A protein surface crowded with acidic side chains poses a chemical puzzle for any binder. Carboxylates are well solvated in water and costly to bury without a partner, while the nonpolar groups between them call for a close fit. The site considered here, on a DUF5071 domain-containing protein from Bacillaceae, was such a mixture, and the binder was a nanobody. Every structure and every verdict on binding below came from computation rather than experiment.

The target sequence: MAQNKHDFGSIYKLKELDRTELLPLLPSLMKWIQDMNWPIAEEVAELLLEFPNEIVPYIEKVLETDDNVWKYWCLEILVKRLPEESRKVFETDLIRLVERPTAEEKLEELDETAMFILQTIK

The starting nanobody: QVQLVESGGGSVQAGGSLRLSCAASGSEFPFNSMGWYRQAPGKQRELVAAILRRGRKVYADFVKGRFTISRDNAKNTVYLQMNSLKPEDTAVYYCKAEEKLTRGPPRRFEYWGQGTQVTVSS

Here is the predicted structure of the unmutated complex.
């Protein structure tokens, strides 16, 4: 059911996998950020950022959900650190968050986070 | 251990007013957010209003200016002033407090009160 949050050996072994072995695991790694099991989530974010083009569609799917906490972490620890070309993919989503946030999105400060990221896009 | 104690619920006729209070103990105040959710029978729990650490207030669309959230930091207490109550406001109202640590490891802690009944008769 829940993964063992103290399974540092499993995370260490993930870091030793090559790209071919890691690619099918990206959706599962995205879910670990959802749970925010620090420090595992920090290590997982670093792994995800080695695949900046490949994680874009997964981040887009998160932004379509009602899980505003998951959206916040995806913006804060992934999108902010993506190369500019990848950040630009989210421009429309970020504008929507700034201009038409829901009350629950405001509660998670998604409009403020989105504004910050937009300011980093030329 | 954080505890949230709600008070101020009860029965009122349509058009009336109630003031809910939520006193927090066992924590450093202010939280990242404090606020109110409600749940009517057979419905999902929904946000009513929240106040963020820096004082920003967030209201659900259905509130439409009828409710006001406020905070007294000296008493570690948030209030919900509910005016112009309608029968559809009948629900159990829950206080929620949330701490989100954004310096160092991201962490989220949420706390809930036991709920207080609000009943609005026509």
């Amino acid at each position: 059911m829940a993964q063992n949050k103290h399974d540092f050996g499993s995370i260490y072994k993930l870091k030793e996998l090559d790209r071919t072995e890691l690619l099918p695991l990206l959706p599962s790694l995205m879910k670990w950020i959802q749970d925010m099991n620090w420090p595992i989530a920090e290590e997982v974010a670093e792994l995800l950022l080695e695949f900046p083009n490949e994680i874009v569609p997964y981040i887009e799917k998160v932004l379509e959900t009602d899980d505003n906490v998951w959206k916040y972490w995806c913006l804060e620890i992934l999108v902010k650190r993506l190369p500019e070309e990848s950040r630009k993919v989210f421009e429309t989503d970020l504008i929507r968050l700034v201009e038409r946030p829901t009350a629950e999105e405001k509660l998670e400060e998604l409009d403020e986070t989105a504004m910050f990221i937009l300011q980093t896009i030329k | 251990q954080v505890q949230l104690v709600e008070s101020g619920g009860g029965s009122v006729q349509a058009g009336g007013s109630l003031r809910l209070s939520c006193a927090a103990s066992g924590s450093e105040f202010p939280f990242n957010s404090m606020g109110w959710y409600r749940q009517a029978p057979g419905k999902q729990r929904e946000l009513v209003a929240a106040i963020l650490r820096r004082g920003r207030k967030v209201y659900a669309d259905f509130v439409k200016g009828r409710f006001t959230i406020s905070r007294d930091n000296a008493k570690n207490t948030v209030y919900l002033q509910m005016n112009s109550l309608k029968p559809e406001d009948t629900a159990v109202y829950y206080c929620k407090a949330e701490e989100k640590l954004t310096r160092g490891p991201p962490r989220r802690f949420e706390y809930w009160g036991q709920g207080t009944q609000v009943t609005v008769s026509s």

Residues are numbered sequentially along each chain, not by an antibody scheme. At the outset, the binder's CDR2 and framework Leu47 lay against the target's stretch from Ala103 to Glu112, while CDR3 reached Trp38, Trp73 and Glu108. Each variant was built on, and compared with, the best design so far, called the baseline.

With Leu52→Phe in CDR2, engagement of the target was predicted to be impaired. The leucine had rested against the target's Glu109, whereas the variant could not be placed on the target with confidence. A rigid aromatic ring may have been too bulky for this spot. The leucine stayed.

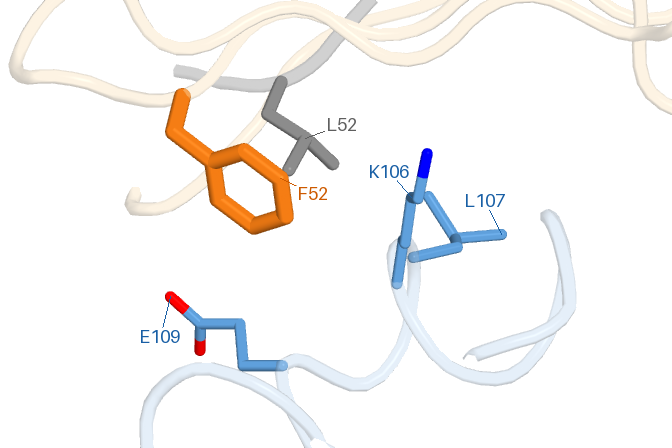
Leu52→Phe beside the target's Lys106, Leu107 and Glu109, with the old side chain in gray, the new one in orange and target residues in blue. These views use one predicted model apiece and draw its polar contacts as dashes; the text follows the consensus of the predictions, so the two can differ.

The sequence containing Val58→Ala, also in CDR2, bound far more loosely in the model. Valine had nestled against the target's Ala103 and Lys106, and with alanine no reliable complex emerged. Trimming the branched side chain probably removed nonpolar contact that helped seat the binder, and valine was retained.

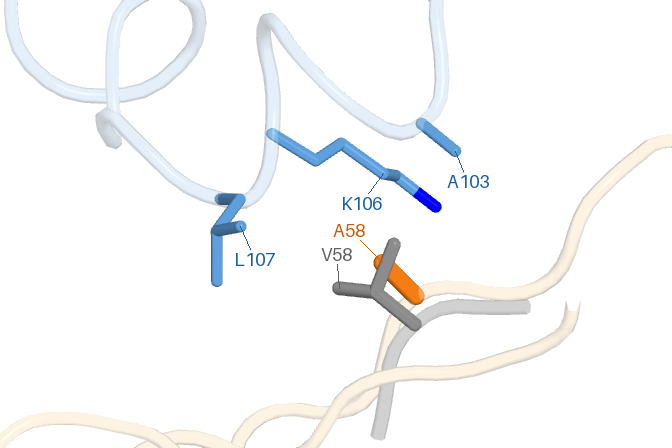
Val58→Ala near the target's Ala103, Lys106 and Leu107.

Pro105→Val in CDR3 presumably left the binder on par with the baseline. Proline had leaned on the target's Trp38, and valine met Trp73 instead. Trading one tryptophan for another seemed an even exchange, and the mutation was not adopted.

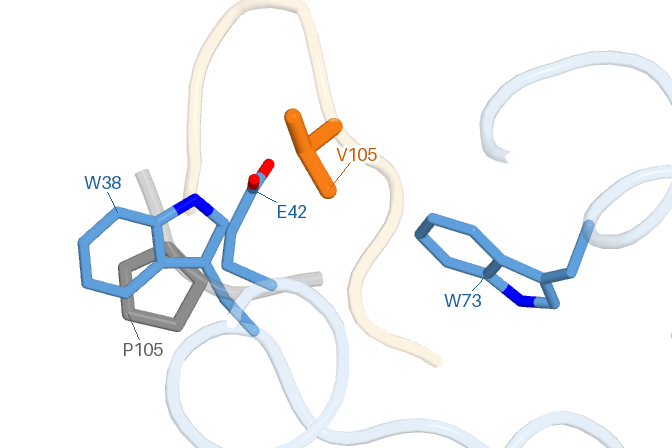
Pro105→Val with the target's Trp38, Glu42 and Trp73, the old binder overlaid on the new pose.

The binder bearing Glu98→Ile in CDR3 was predicted to engage the target more tightly than the baseline did. The glutamate had sat close to the target's Glu108, negative charge beside negative charge, while isoleucine lay against the target's Leu107. The binder also shifted: its framework Tyr37 met Leu107, its Leu52 moved there from Glu109, and its Lys100 hydrogen-bonded to the backbone of the target's Glu108. The mutation likely both relieved a repulsion and helped enclose an exposed leucine. This variant became the baseline.

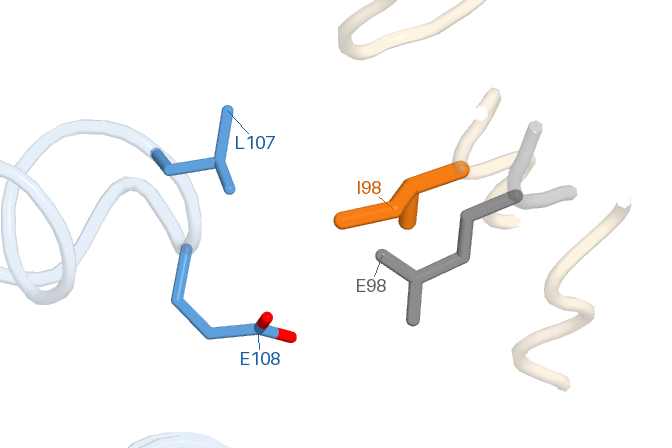
Glu98→Ile next to the target's Leu107 and Glu108.

When the binder took on Arg108→Lys in CDR3, its expected engagement was severely impaired. The arginine had formed a salt bridge with the target's Glu108, lain against that residue, Val69 and Trp73, and made a backbone hydrogen bond to Asn37. The lysine variant had no dependable binding arrangement. Charge alone was evidently not enough, perhaps because arginine's flat guanidinium group can rest on nonpolar surfaces while pairing with a carboxylate. Arginine was kept.

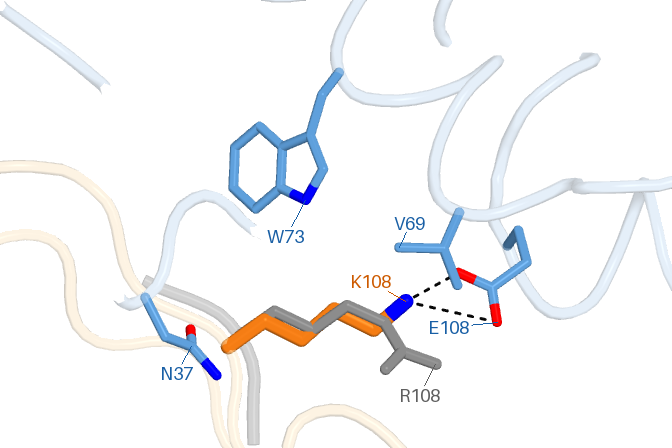
Arg108→Lys among the target's Asn37, Val69, Trp73 and Glu108.

The sequence containing Tyr59→Phe in CDR2 bound with essentially unchanged predicted tightness. Tyrosine had only grazed the target's Ala103, and phenylalanine made no consistent contact. The hydroxyl apparently mattered little at the edge of the interface, and the baseline stood.

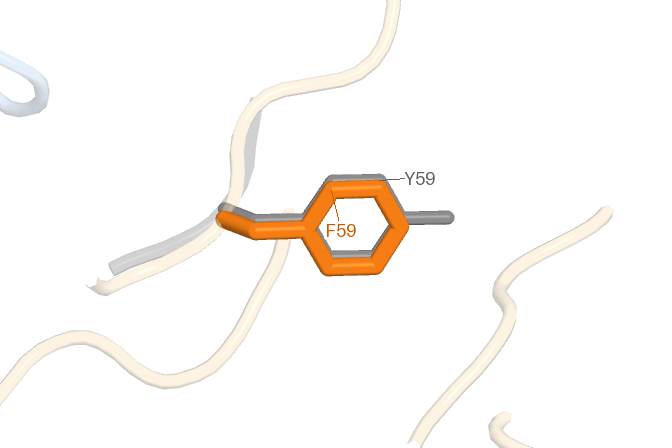
Tyr59→Phe, with no target residue near enough to be drawn.

Leu52→Ile made the binder about equal to the baseline in computed binding. Leucine had been in contact with the target's Leu107, whereas isoleucine lay against Lys106 and Glu109. Elsewhere, the binder's Arg53 gained a salt bridge to Glu109, and its Pro105 lost touch with the target's Glu42. An aliphatic side chain of the same size thus seemed acceptable, but offered no reason to replace leucine.

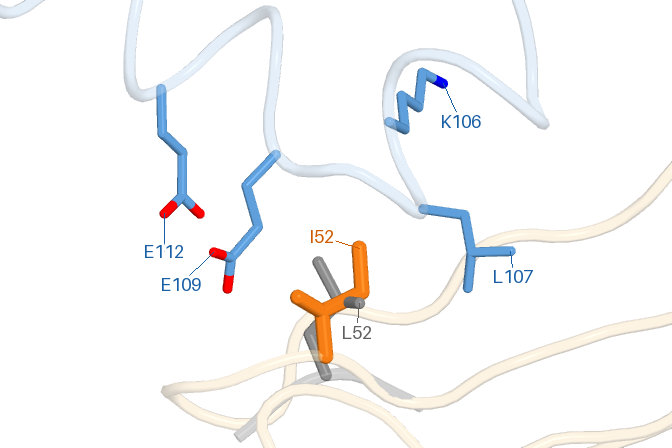
Leu52→Ile beside the target's Lys106, Leu107, Glu109 and Glu112.

The binder bearing Ser33→Ala in CDR1 engaged the target more tightly than the baseline did, according to the model. Both side chains touched the target's Leu107, so the likely difference was chemical: a methyl group suits a leucine neighbor better than a hydroxyl, which needs a hydrogen-bonding partner. The gain came even though the binder's Leu52 drew back from Leu107 and its Arg56 sat near the like-charged Lys106 of the target. Ala33 joined Ile98 in the baseline.

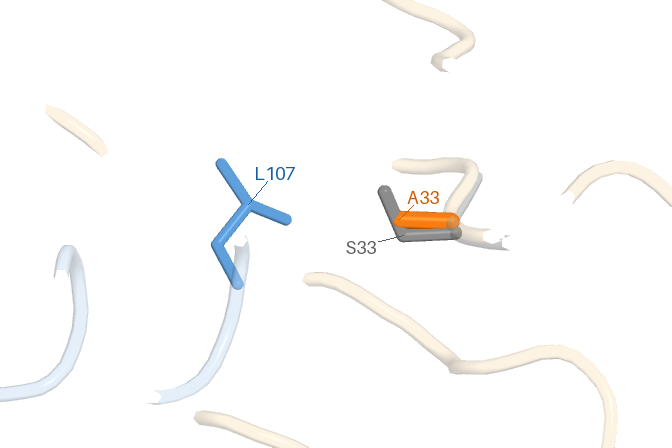
Ser33→Ala against the target's Leu107.

With Arg54→Asn/Glu99→Asn/Pro106→Phe, engagement was predicted to be enhanced. In CDR2, Arg54 had by then no stable contact, and its replacement hydrogen-bonded to the target's Glu112. In CDR3, neither residue at position 99 held on to the target. Pro106 had touched the target's Trp73 and Ile77, and phenylalanine kept these while reaching Met36 and Glu42, with a backbone hydrogen bond to the latter. The binder's Asn32 also gained a hydrogen bond to the target's Glu109, and its Arg56 moved away from Lys106. The ring plausibly covered a nonpolar patch more fully, but no single mutation could be credited. All three were carried forward.

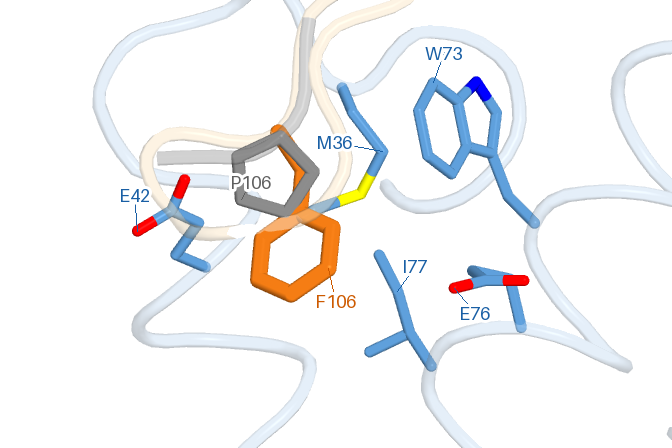
Pro106→Phe among the target's Met36, Glu42, Trp73, Glu76 and Ile77.

The sequence containing Asn32→Phe/Leu101→Tyr/Phe106→Leu was computed to bind much more loosely. In CDR1, Phe32 gave up asparagine's hydrogen bond to the target's Glu109, although in CDR3 Tyr101 made one to that residue, where leucine had merely brushed Trp73. Leu106 met the target's Asn37 in place of the patch that phenylalanine had covered. The binder's Ala50 and Leu52 replaced Ala33 and Tyr37 against the target's Leu107, and its Asn54 let go of Glu112. The losses presumably outweighed the gains, though the blame could not be apportioned, and the variant was dropped.

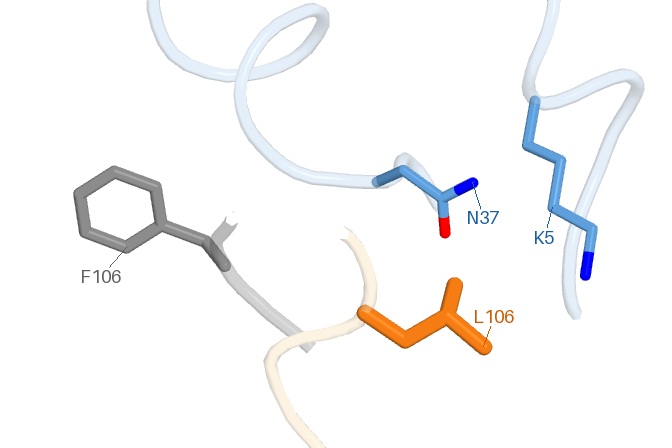
Phe106→Leu with the target's Lys5 and Asn37, the old binder overlaid on the new pose.

In terms of predicted binding, Ala33→Gly made the binder far inferior to the baseline. Glycine had no side chain to reach the target's Leu107, and the binder shifted. Its Arg103 found the target's Trp73, but Tyr37 left Leu107, and the hydrogen bonds from Asn32 and Asn54 disappeared. Together with the serine comparison, this suggested that a small, nonpolar group helped hold the interface in register, though glycine's flexibility may also have hurt. Alanine remained.

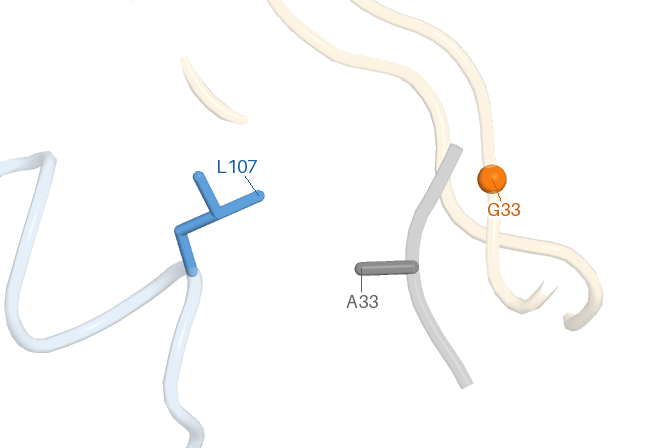
Ala33→Gly next to the target's Leu107.

The binder bearing Thr102→Ile in CDR3 was expected to engage the target about as tightly as the baseline did. Threonine had touched the target's Tyr72 and Glu76, and isoleucine touched Trp73 and Glu76. Either branched side chain seemed able to find an aromatic neighbor, and threonine was left in place.

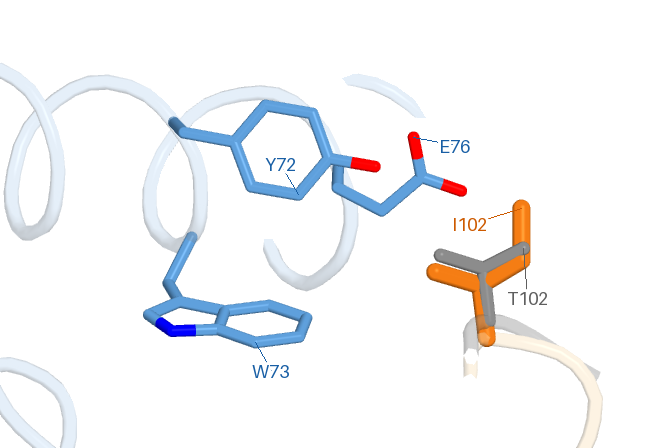
Thr102→Ile near the target's Tyr72, Trp73 and Glu76.

When the binder took on Leu52→Ser, its modelled engagement was sharply impaired. Leucine had made only glancing contact with the target's Lys106, Leu107 and Glu112, yet the serine variant yielded no trustworthy complex. Such light contacts did not explain so large a loss. Given the phenylalanine and isoleucine results, a medium-sized aliphatic group may have been needed to support the loop or shield its neighbors from water. The baseline was unchanged.

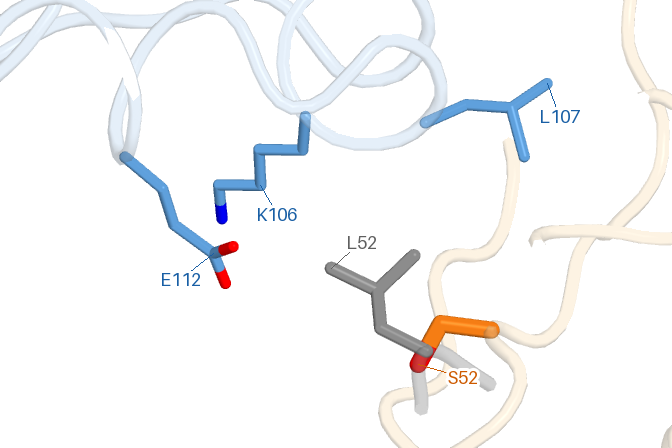
Leu52→Ser beside the target's Lys106, Leu107 and Glu112.

The sequence containing Leu52→Ser/Phe106→Ser/Phe109→Leu bound far more loosely, by prediction. No convincing placement was found for it. It lacked Leu52, the ring that had covered the target's Met36, Trp73 and Ile77, and CDR3's Phe109, which had skimmed the target's Asn37. Because Leu52→Ser alone had produced a similar outcome, this discarded variant revealed little about the other two mutations.

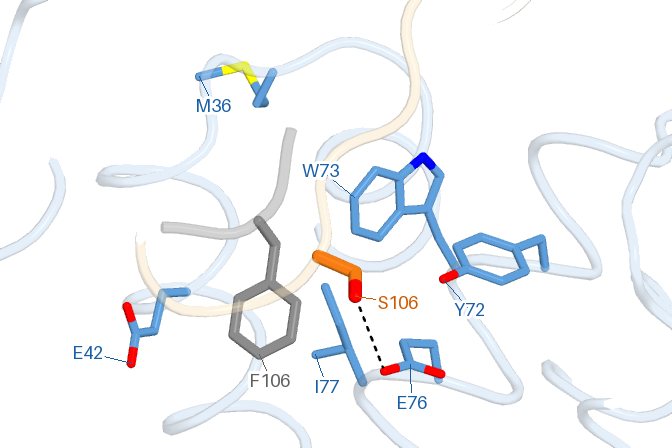
Phe106→Ser among the target's Met36, Glu42, Tyr72, Trp73, Glu76 and Ile77.

Asn32→Tyr/Leu52→Glu/Phe109→Arg presumably made the binder much inferior to the baseline. The model could not settle on a complex, so no new contacts could be read. Asn32 had hydrogen-bonded to the target's Glu109, while the binder's Leu52 and Phe109 had touched the target only lightly. Glu52 would have put a carboxylate near the target's Glu112, a plausible source of repulsion, but its effect was not isolated. None of these mutations was kept.

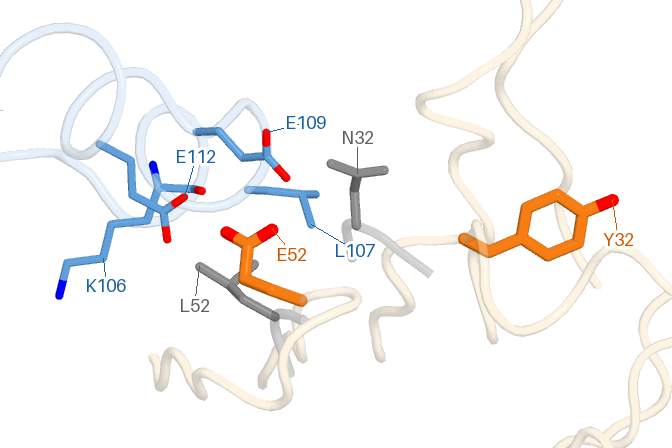
Leu52→Glu and Asn32→Tyr with the target's Lys106, Leu107, Glu109 and Glu112.

The best design overall carried Ser33→Ala/Arg54→Asn/Glu98→Ile/Glu99→Asn/Pro106→Phe. It was predicted to bind far better than the starting nanobody, with a confidently modelled interface.

Its sequence: QVQLVESGGGSVQAGGSLRLSCAASGSEFPFNAMGWYRQAPGKQRELVAAILRNGRKVYADFVKGRFTISRDNAKNTVYLQMNSLKPEDTAVYYCKAINKLTRGPFRRFEYWGQGTQVTVSS

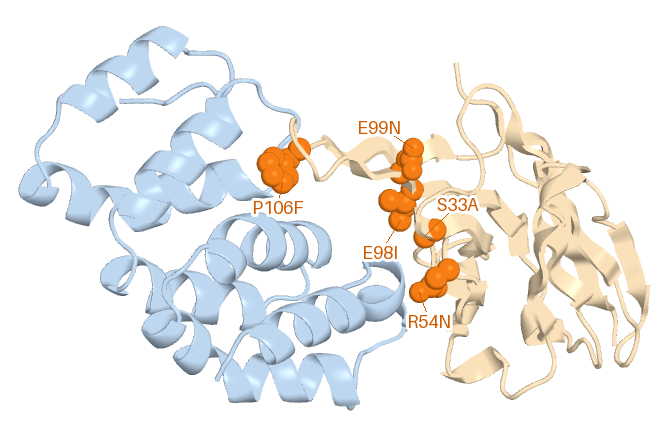
The whole final complex, with the target in pale blue, the binder in pale orange and the side chains that differ from the start as orange spheres.

For this target, the predictions favored a binder that covered two nonpolar areas and gave the surrounding acids polar partners. The target's Leu107 was best enclosed by the small Ala33, the aliphatic Ile98 and framework Tyr37, with branched Val58 against nearby Ala103 and Lys106, and leucine or isoleucine at binder position 52. The target's Met36, Trp73 and Ile77 accommodated aromatic Phe106, although its benefit was seen only in combination.

Among the polar partners, the binder's position 108 favored arginine specifically, paired with the target's Glu108. In the best model, the binder's Lys100 also paired with Glu108 and Glu109, Arg56 with Asp111 and Glu112, and Arg107 with Glu42, while Asn32 and Asn54 hydrogen-bonded to Glu109 and Glu112. Binder positions 59, 102 and 105 tolerated the substitutions tried. The predictions argued against an acid at binder position 98, serine or glycine at 33, a smaller side chain at 58, an aromatic or small polar one at 52, and lysine as a stand-in for Arg108.